A helical minibinder for a putative transcriptional regulator from Acidilobales

A tyrosine projects from a helix of the target, a putative transcriptional regulator from Acidilobales. Along the same helix lie two threonines, a valine, a second tyrosine and an arginine, while a nearby strand contributes a lysine. A minibinder of 77 residues is modelled with its second and third helices against this surface. Every structure described here, and every judgement about binding, comes from computational prediction and not from measurement.

Target sequence: MSREGKISKAMARLIKNVTVHTLWIYVLAILARGSTYPYQVKKKIKDTFHFNPPTVTLYTVMYRLEKEGLIRKTENGSYEITEDGKIALKNASDTLKQLSETLDHI

Starting binder: MKLSKKERMRIAAEELLRYIERYGNDNPNDPLIQDAKFAVEAYRDYIKMEGEVSEETVDTLIEILESLLEKLKKRYN

Modelled complex:
């Protein structure tokens, strides 16, 4: 282990757990700004959140979100967020905020 | 008799490629063809990352590949 700039193993796990393993939040966030083609969702996540989800992970996450009714595919092949998706995004944002604030004040 | 998940994915992806090759040039704007292309890209990505994806992701990818193949068969056969 090193103190000078190397991320601990625990911190590396946390980063993965709040980015790739919770990718659905960031997909919803991108689509809340406007309907988007799947490739552009990948690019916008990289540009906005500074991680690059694997294509297999992104497509499977989007497929499940559609089956759960949180996003829908338009007739031209782009995706848009549903009202249920907007509610889920708000709830996720509130949950992350509350956890972060609690960590700061205990 | 029972195909492994890996063999199921390979077979479905190869069949999707055949549909893309045969029908894609004449149907470039067909959303099923576009979906099939993206699914094959996802499969190729999975191959590069084997061992780094969850079992849930593998199961979902199989479902995607096989469902698209069924839809393409109905549309083009």

That first tyrosine is target Y59, which at the outset touches binder F38, A39 and A42 from the second helix and I64 from the third. All replacements are in the binder. Each mutant is made from, and compared with, the working design, meaning the best one so far.

The first mutant combines A42V with L61I. Binder A42 rests against target T55, V56 and Y59, whereas binder L61, in the third helix, only grazes target V56 and T60. The pair is expected to hurt greatly. No reliable placement of the binder emerges, so contacts cannot explain the result, although a branched valine may be too large for the alanine's space.

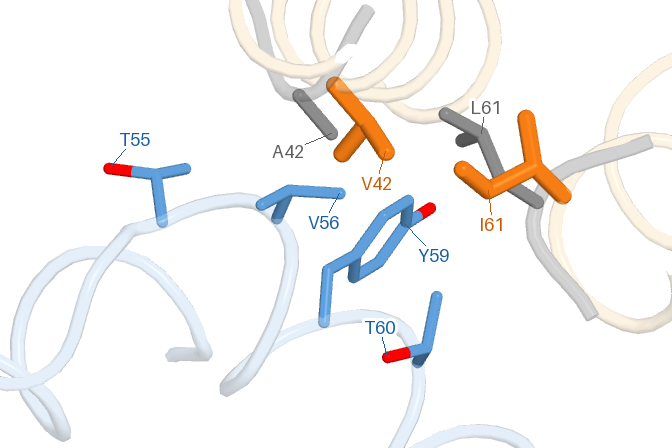
Replacements A42V and L61I, with old side chains in gray, new ones in orange and target T55, V56, Y59 and T60 in blue. The close-ups each come from a single predicted structure, whose polar contacts are dashed; only those that persist from model to model count as bonds in the text.

D45E comes with E63Q. Binder D45, in the second helix, touches target P54 and hydrogen bonds to the backbone of target T55 and V56; binder E63, in the third, hydrogen bonds to target Y63. These replacements are expected to hurt. The longer E45 keeps the backbone bonds but no longer packs against target V56, and Q63 loses the bond to the tyrosine. Either disturbance could be responsible.

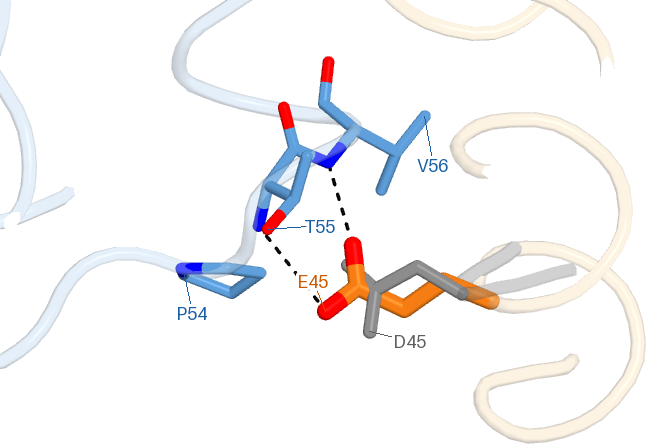
D45E beside target P54, T55 and V56.

A42G alone removes the methyl group that meets target T55, V56 and Y59. Its removal is expected to hurt severely. Glycine keeps only a faint touch on target T55 and V56. Taken with the valine mutant, this suggests a small space that alanine fills well.

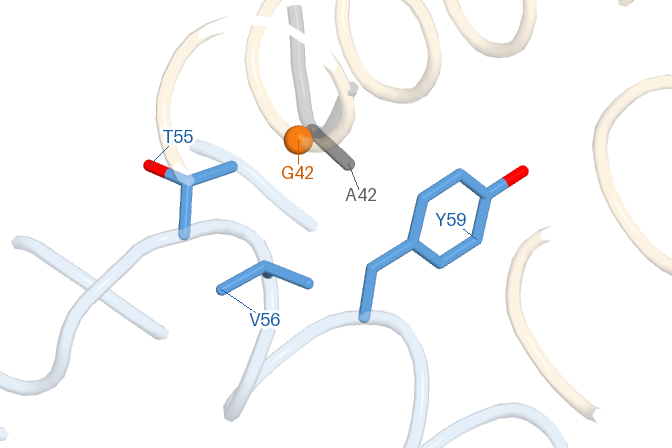
A42G with target T55, V56 and Y59.

N29D alters a loop residue with no lasting target contact, while T60E alters a third-helix threonine that lies against target T60 and Y63 and hydrogen bonds to target R64. Together they are expected to hurt. Binder E60 keeps the packing and forms a salt bridge with the arginine, so the contacts offer no clear cause. An added charge pair does not guarantee better predicted binding.

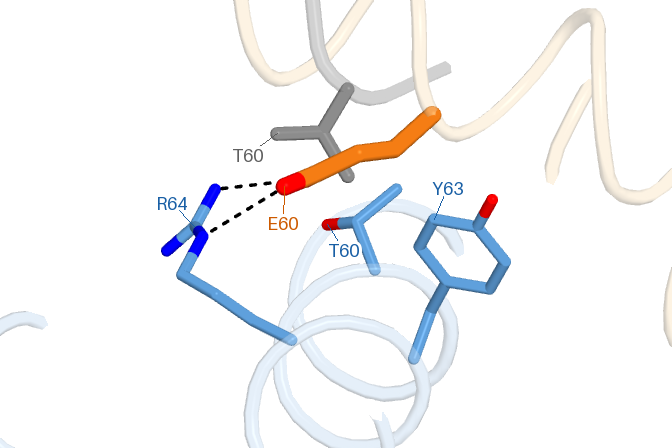
Binder T60E near target T60, Y63 and R64.

In the next mutant, F38V replaces the ring lying against target P38, T55 and Y59, and E63K reverses the charge of the residue bonded to target Y63. The expectation is that this hurts a great deal. Binder V38 touches target Y39 and Y59 but misses the proline and threonine, and K63 scarcely reaches its tyrosine. Lost packing and a lost hydrogen bond may both contribute.

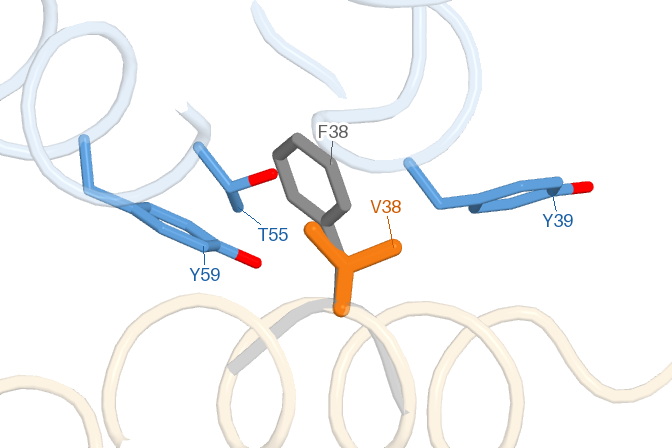
F38V with target Y39, T55 and Y59, the old binder superimposed on the new pose.

A39V and Y46S change second-helix residues that touch target Y59 and V56, respectively. This combination is expected to hurt. Both new side chains keep those partners, but target Y59 gains a hydrogen bond from binder D35 and loses its packing with binder A42. The bulkier valine may upset the fit around the ring, though the serine could also be at fault.

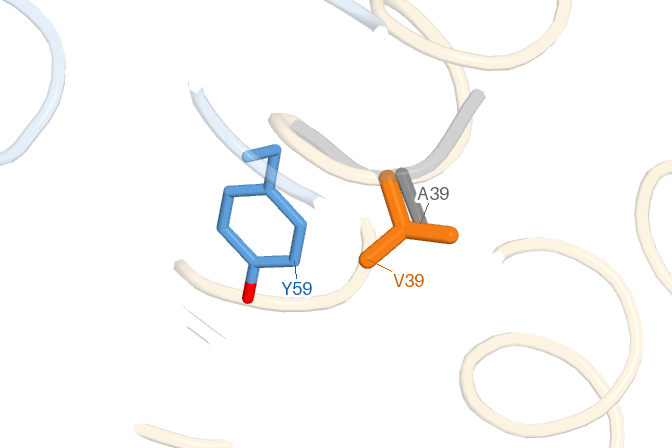
A39V next to target Y59.

D35M removes a second-helix salt bridge to target K73, and T60S trims the threonine that contacts target T60, Y63 and R64. The pair is expected to help, and this mutant becomes the working design. The binder shifts, with M35 lying across target Y37, P38, Y39 and G77, and S60 against target Y63. Binder P31, Q34 and F38 gain target Y37, Y39 and K42, respectively. This broader contact plausibly outweighs the packing given up by binder A39, D45 and Y46, but neither replacement can be credited alone.

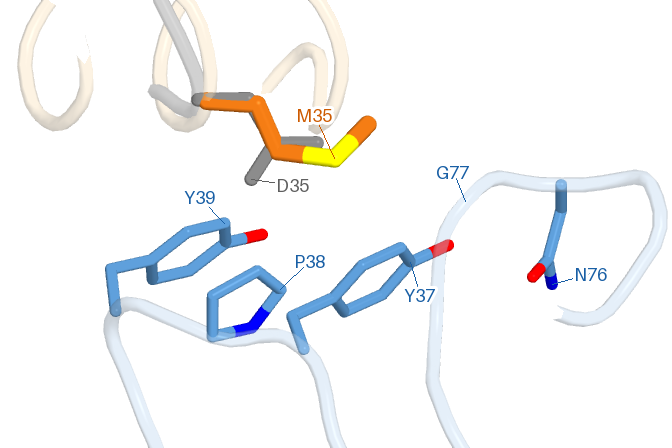
D35M among target Y37, P38, Y39, N76 and G77, the old binder superimposed on the new pose.

M35E then exchanges that methionine, on the patch around target P38, for an acid, while V53L enlarges a loop residue that has no stable partner. These too are expected to help, and both are carried forward. Binder E35 packs against target P38, Y39 and Y59, hydrogen bonds to the last of these and restores the salt bridge with target K73. Binder L53 reaches target V56. Glutamate seems to unite some of methionine's reach with aspartate's charge, although the leucine may share in the gain.

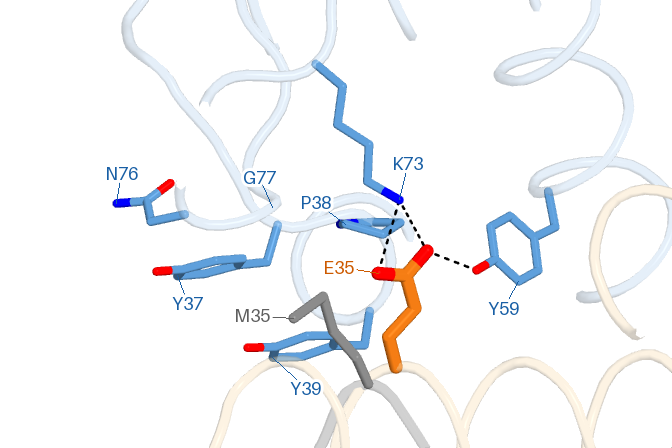
M35E with surrounding target residues, including P38, Y39, Y59 and K73.

I64H and K71R both fall in the third helix, where the isoleucine contacts target Y59, T60 and Y63 and the lysine sits near the like charge of target K73. They are expected to hurt substantially. Binder H64 hydrogen bonds to target Y59 but abandons the other two partners, and binder E35 loses its own bond to that tyrosine. Arginine leaves the charge repulsion in place. A polar ring probably substitutes poorly for hydrocarbon in this central position.

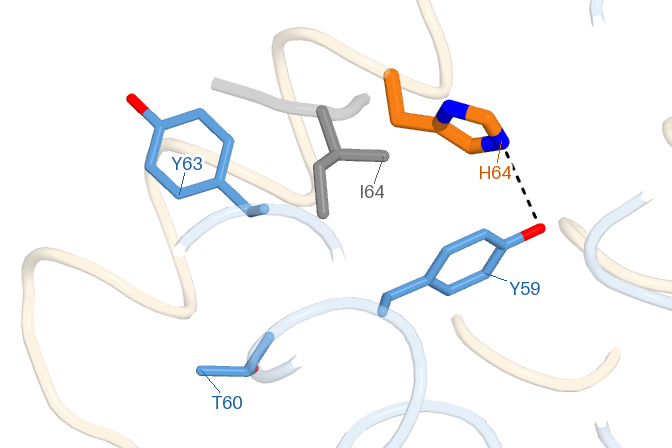
I64H facing target Y59, T60 and Y63.

S60I, on its own, enlarges the serine lying against target T60 and Y63. The change is expected to hurt. Isoleucine keeps both contacts, but farther away binder E35 loses target P38 and K73, and binder M49 loses target P54. Extra bulk here appears to ease the second helix out of position.

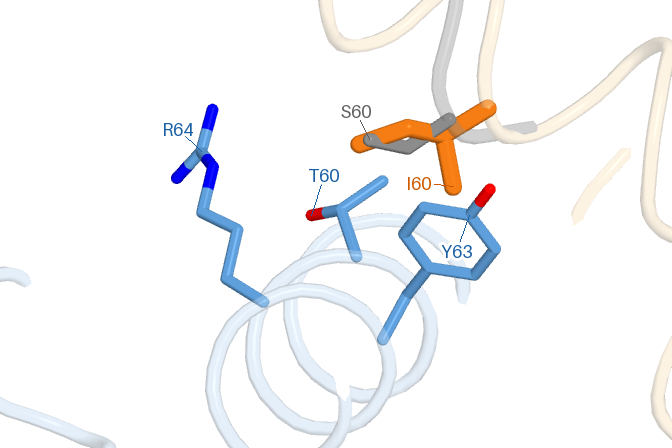
S60I with target T60, Y63 and R64.

E35D and E56D each shorten an acid by one methylene. Binder E35 spans target P38, Y39, Y59 and K73, and binder E56, in the third helix, forms a salt bridge with target R64. Shortening both is expected to hurt. Binder D35 retains only its salt bridge, and D56 hardly meets the arginine. Since charge is unchanged, reach is the likely difference.

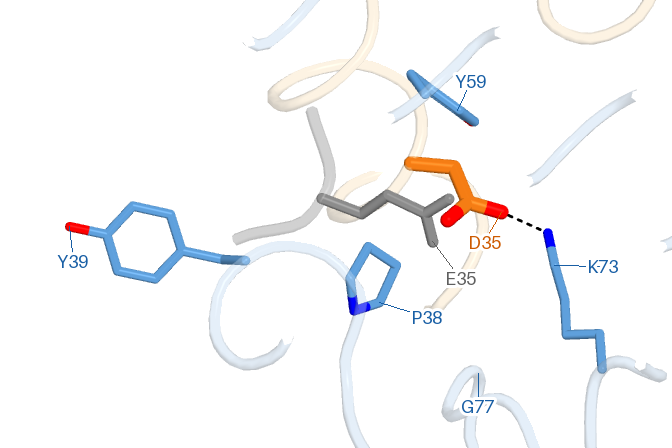
E35D with target P38, Y39, Y59, K73 and G77.

S60I returns in company with E63D. The serine touches target T60 and Y63, and the glutamate hydrogen bonds to that same tyrosine. This time the replacements are expected to hurt badly. Binder I60 again keeps its neighbours while distant contacts lapse, and D63 makes no persistent contact. Comparison with S60I alone suggests that shortening the acid carries a cost of its own.

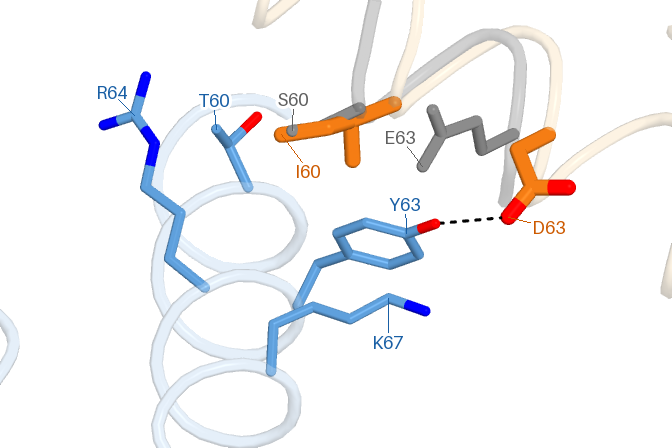
S60I and E63D near target T60, Y63, R64 and K67.

T57Q is paired with S60F. Binder T57, in the third helix, touches target T60 and hydrogen bonds to target R64; a turn later, the serine meets target T60 and Y63. The two are expected to hurt considerably. Binder Q57 bonds to the target threonine instead, and F60 keeps the serine's partners, but binder E35 and E56 lose packing. Two larger side chains may crowd this stretch.

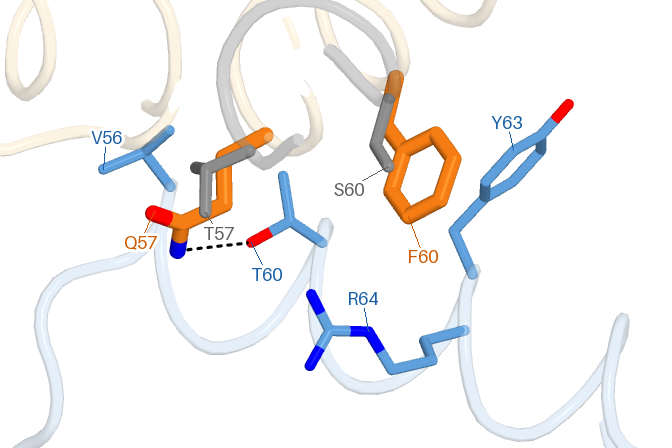
T57Q and S60F opposite target V56, T60, Y63 and R64.

M49V shortens the second-helix residue resting on target P54, and E63L puts a hydrocarbon in place of the acid bonded to target Y63. In combination they are expected to hurt greatly. Neither new side chain holds a contact with the target, and binder E35 loses its salt bridge. Valine probably lacks the reach, and a leucine side chain cannot accept a hydrogen bond.

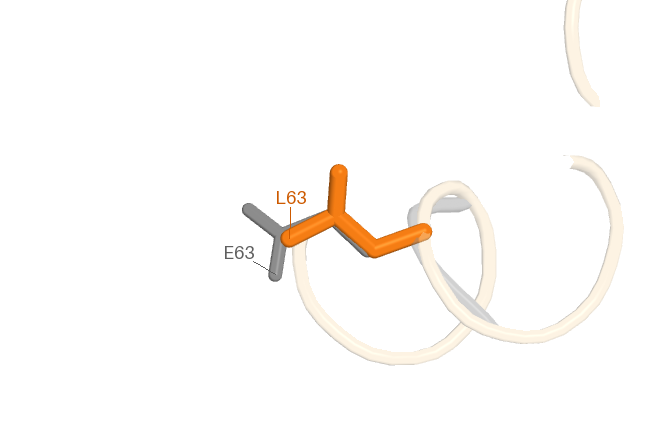
E63L with the old binder superimposed on the new pose and no target residue near enough to draw.

E35L and F38V change neighbours that both touch target P38, Y39 and Y59; the acid also pairs with target K73, and the ring extends to target K42 and T55. The double replacement is expected to hurt. Binder L35 keeps some packing without the polar bonds, and V38 reaches only the two tyrosines. New contacts from binder P31 to target N76 and G77 apparently do not compensate.

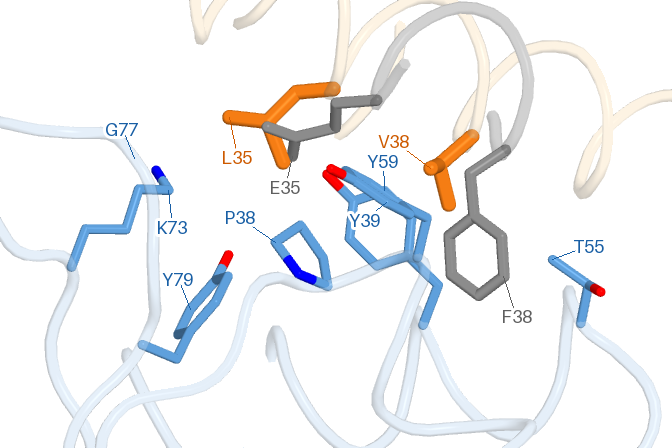
E35L and F38V with target residues including P38, Y39, T55, Y59 and K73.

S60F now appears alone, at the serine facing target T60 and Y63. It is expected to hurt severely. The ring adds a contact with target Y59, yet binder E35 loses its packing there and its salt bridge, and binder M49 leaves target P54. With isoleucine costly and phenylalanine more so, size seems to be the constraint.

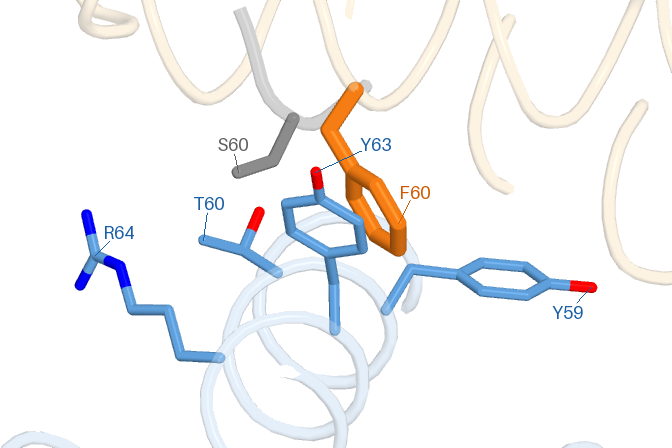
S60F beside target Y59, T60, Y63 and R64.

A39G deletes a methyl group that, in the working design, only brushes target Y59. The deletion is expected to help, and it is kept. Glycine also just brushes the ring, but binder L68 in the third helix now packs against it. Glycine usually destabilizes a helix, so the benefit may come from letting the tyrosine settle more closely, which would also fit the earlier result with valine here.

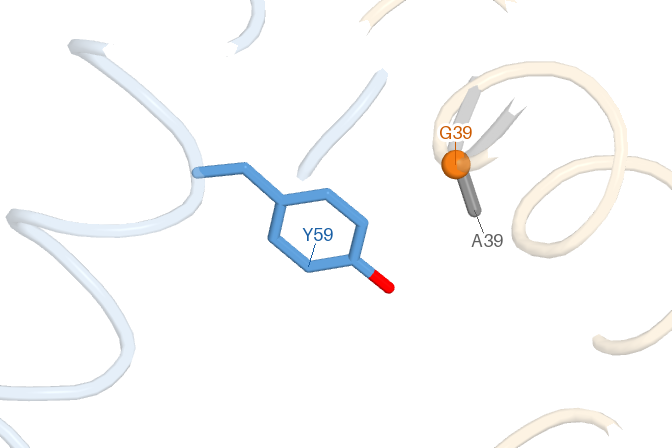
A39G next to target Y59.

E35P replaces the acid that contacts target P38, Y39, Y59 and K73, and L68I reshapes the leucine now on target Y59. This pairing is expected to hurt a great deal. Binder P35 has only a backbone hydrogen bond to the tyrosine, and I68 scarcely touches it. The lost side-chain contacts are a likely cause, and proline may also strain the helix.

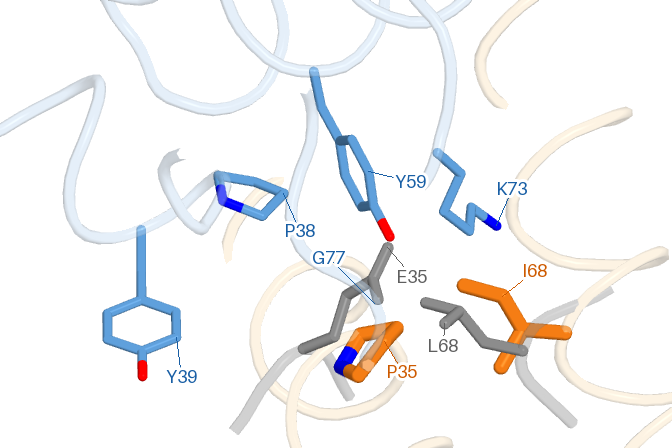
E35P and L68I with target P38, Y39, Y59, K73 and G77.

The best design overall is therefore the A39G mutant, which differs from the start by D35E, A39G, V53L and T60S. Together these replacements are expected to help greatly, and the interface is predicted with confidence.

Final binder: MKLSKKERMRIAAEELLRYIERYGNDNPNDPLIQEAKFGVEAYRDYIKMEGELSEETVDSLIEILESLLEKLKKRYN

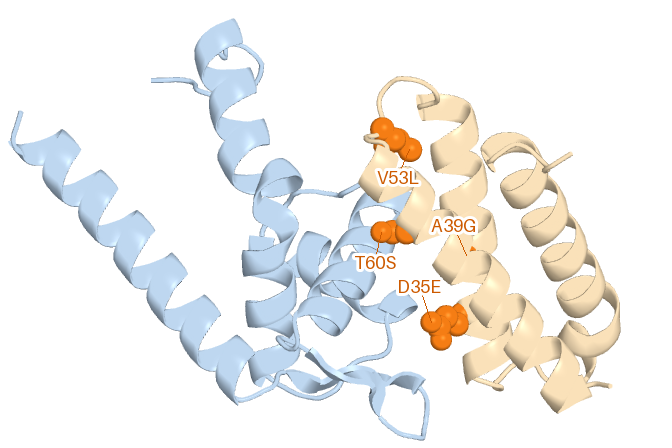
The final complex, with the target in pale blue, the binder in pale orange and side chains that differ from the start as orange spheres.

The predictions favor a binder that surrounds target Y59 with hydrophobic side chains: an aromatic ring at binder position 38, isoleucine at 64 and leucine at 68. Around these they favor acids of suitable length, with binder E35 reaching target Y59 and K73, E63 bonding to target Y63, E56 pairing with target R64, and the shorter D45 meeting the backbone of target T55 and V56. Binder M49 and L53 cover target P54 and V56. Most of these preferences are inferred from paired replacements and are correspondingly less certain.

The most direct evidence concerns the small residues, where the predictions favor glycine at binder position 39, alanine at 42 and serine at 60. They argue against adding bulk at 60 or removing the methyl at 42, and more tentatively against larger residues at 39 and 42, a polar ring at 64, proline at 35, and shortening the interface glutamates or removing their negative charge.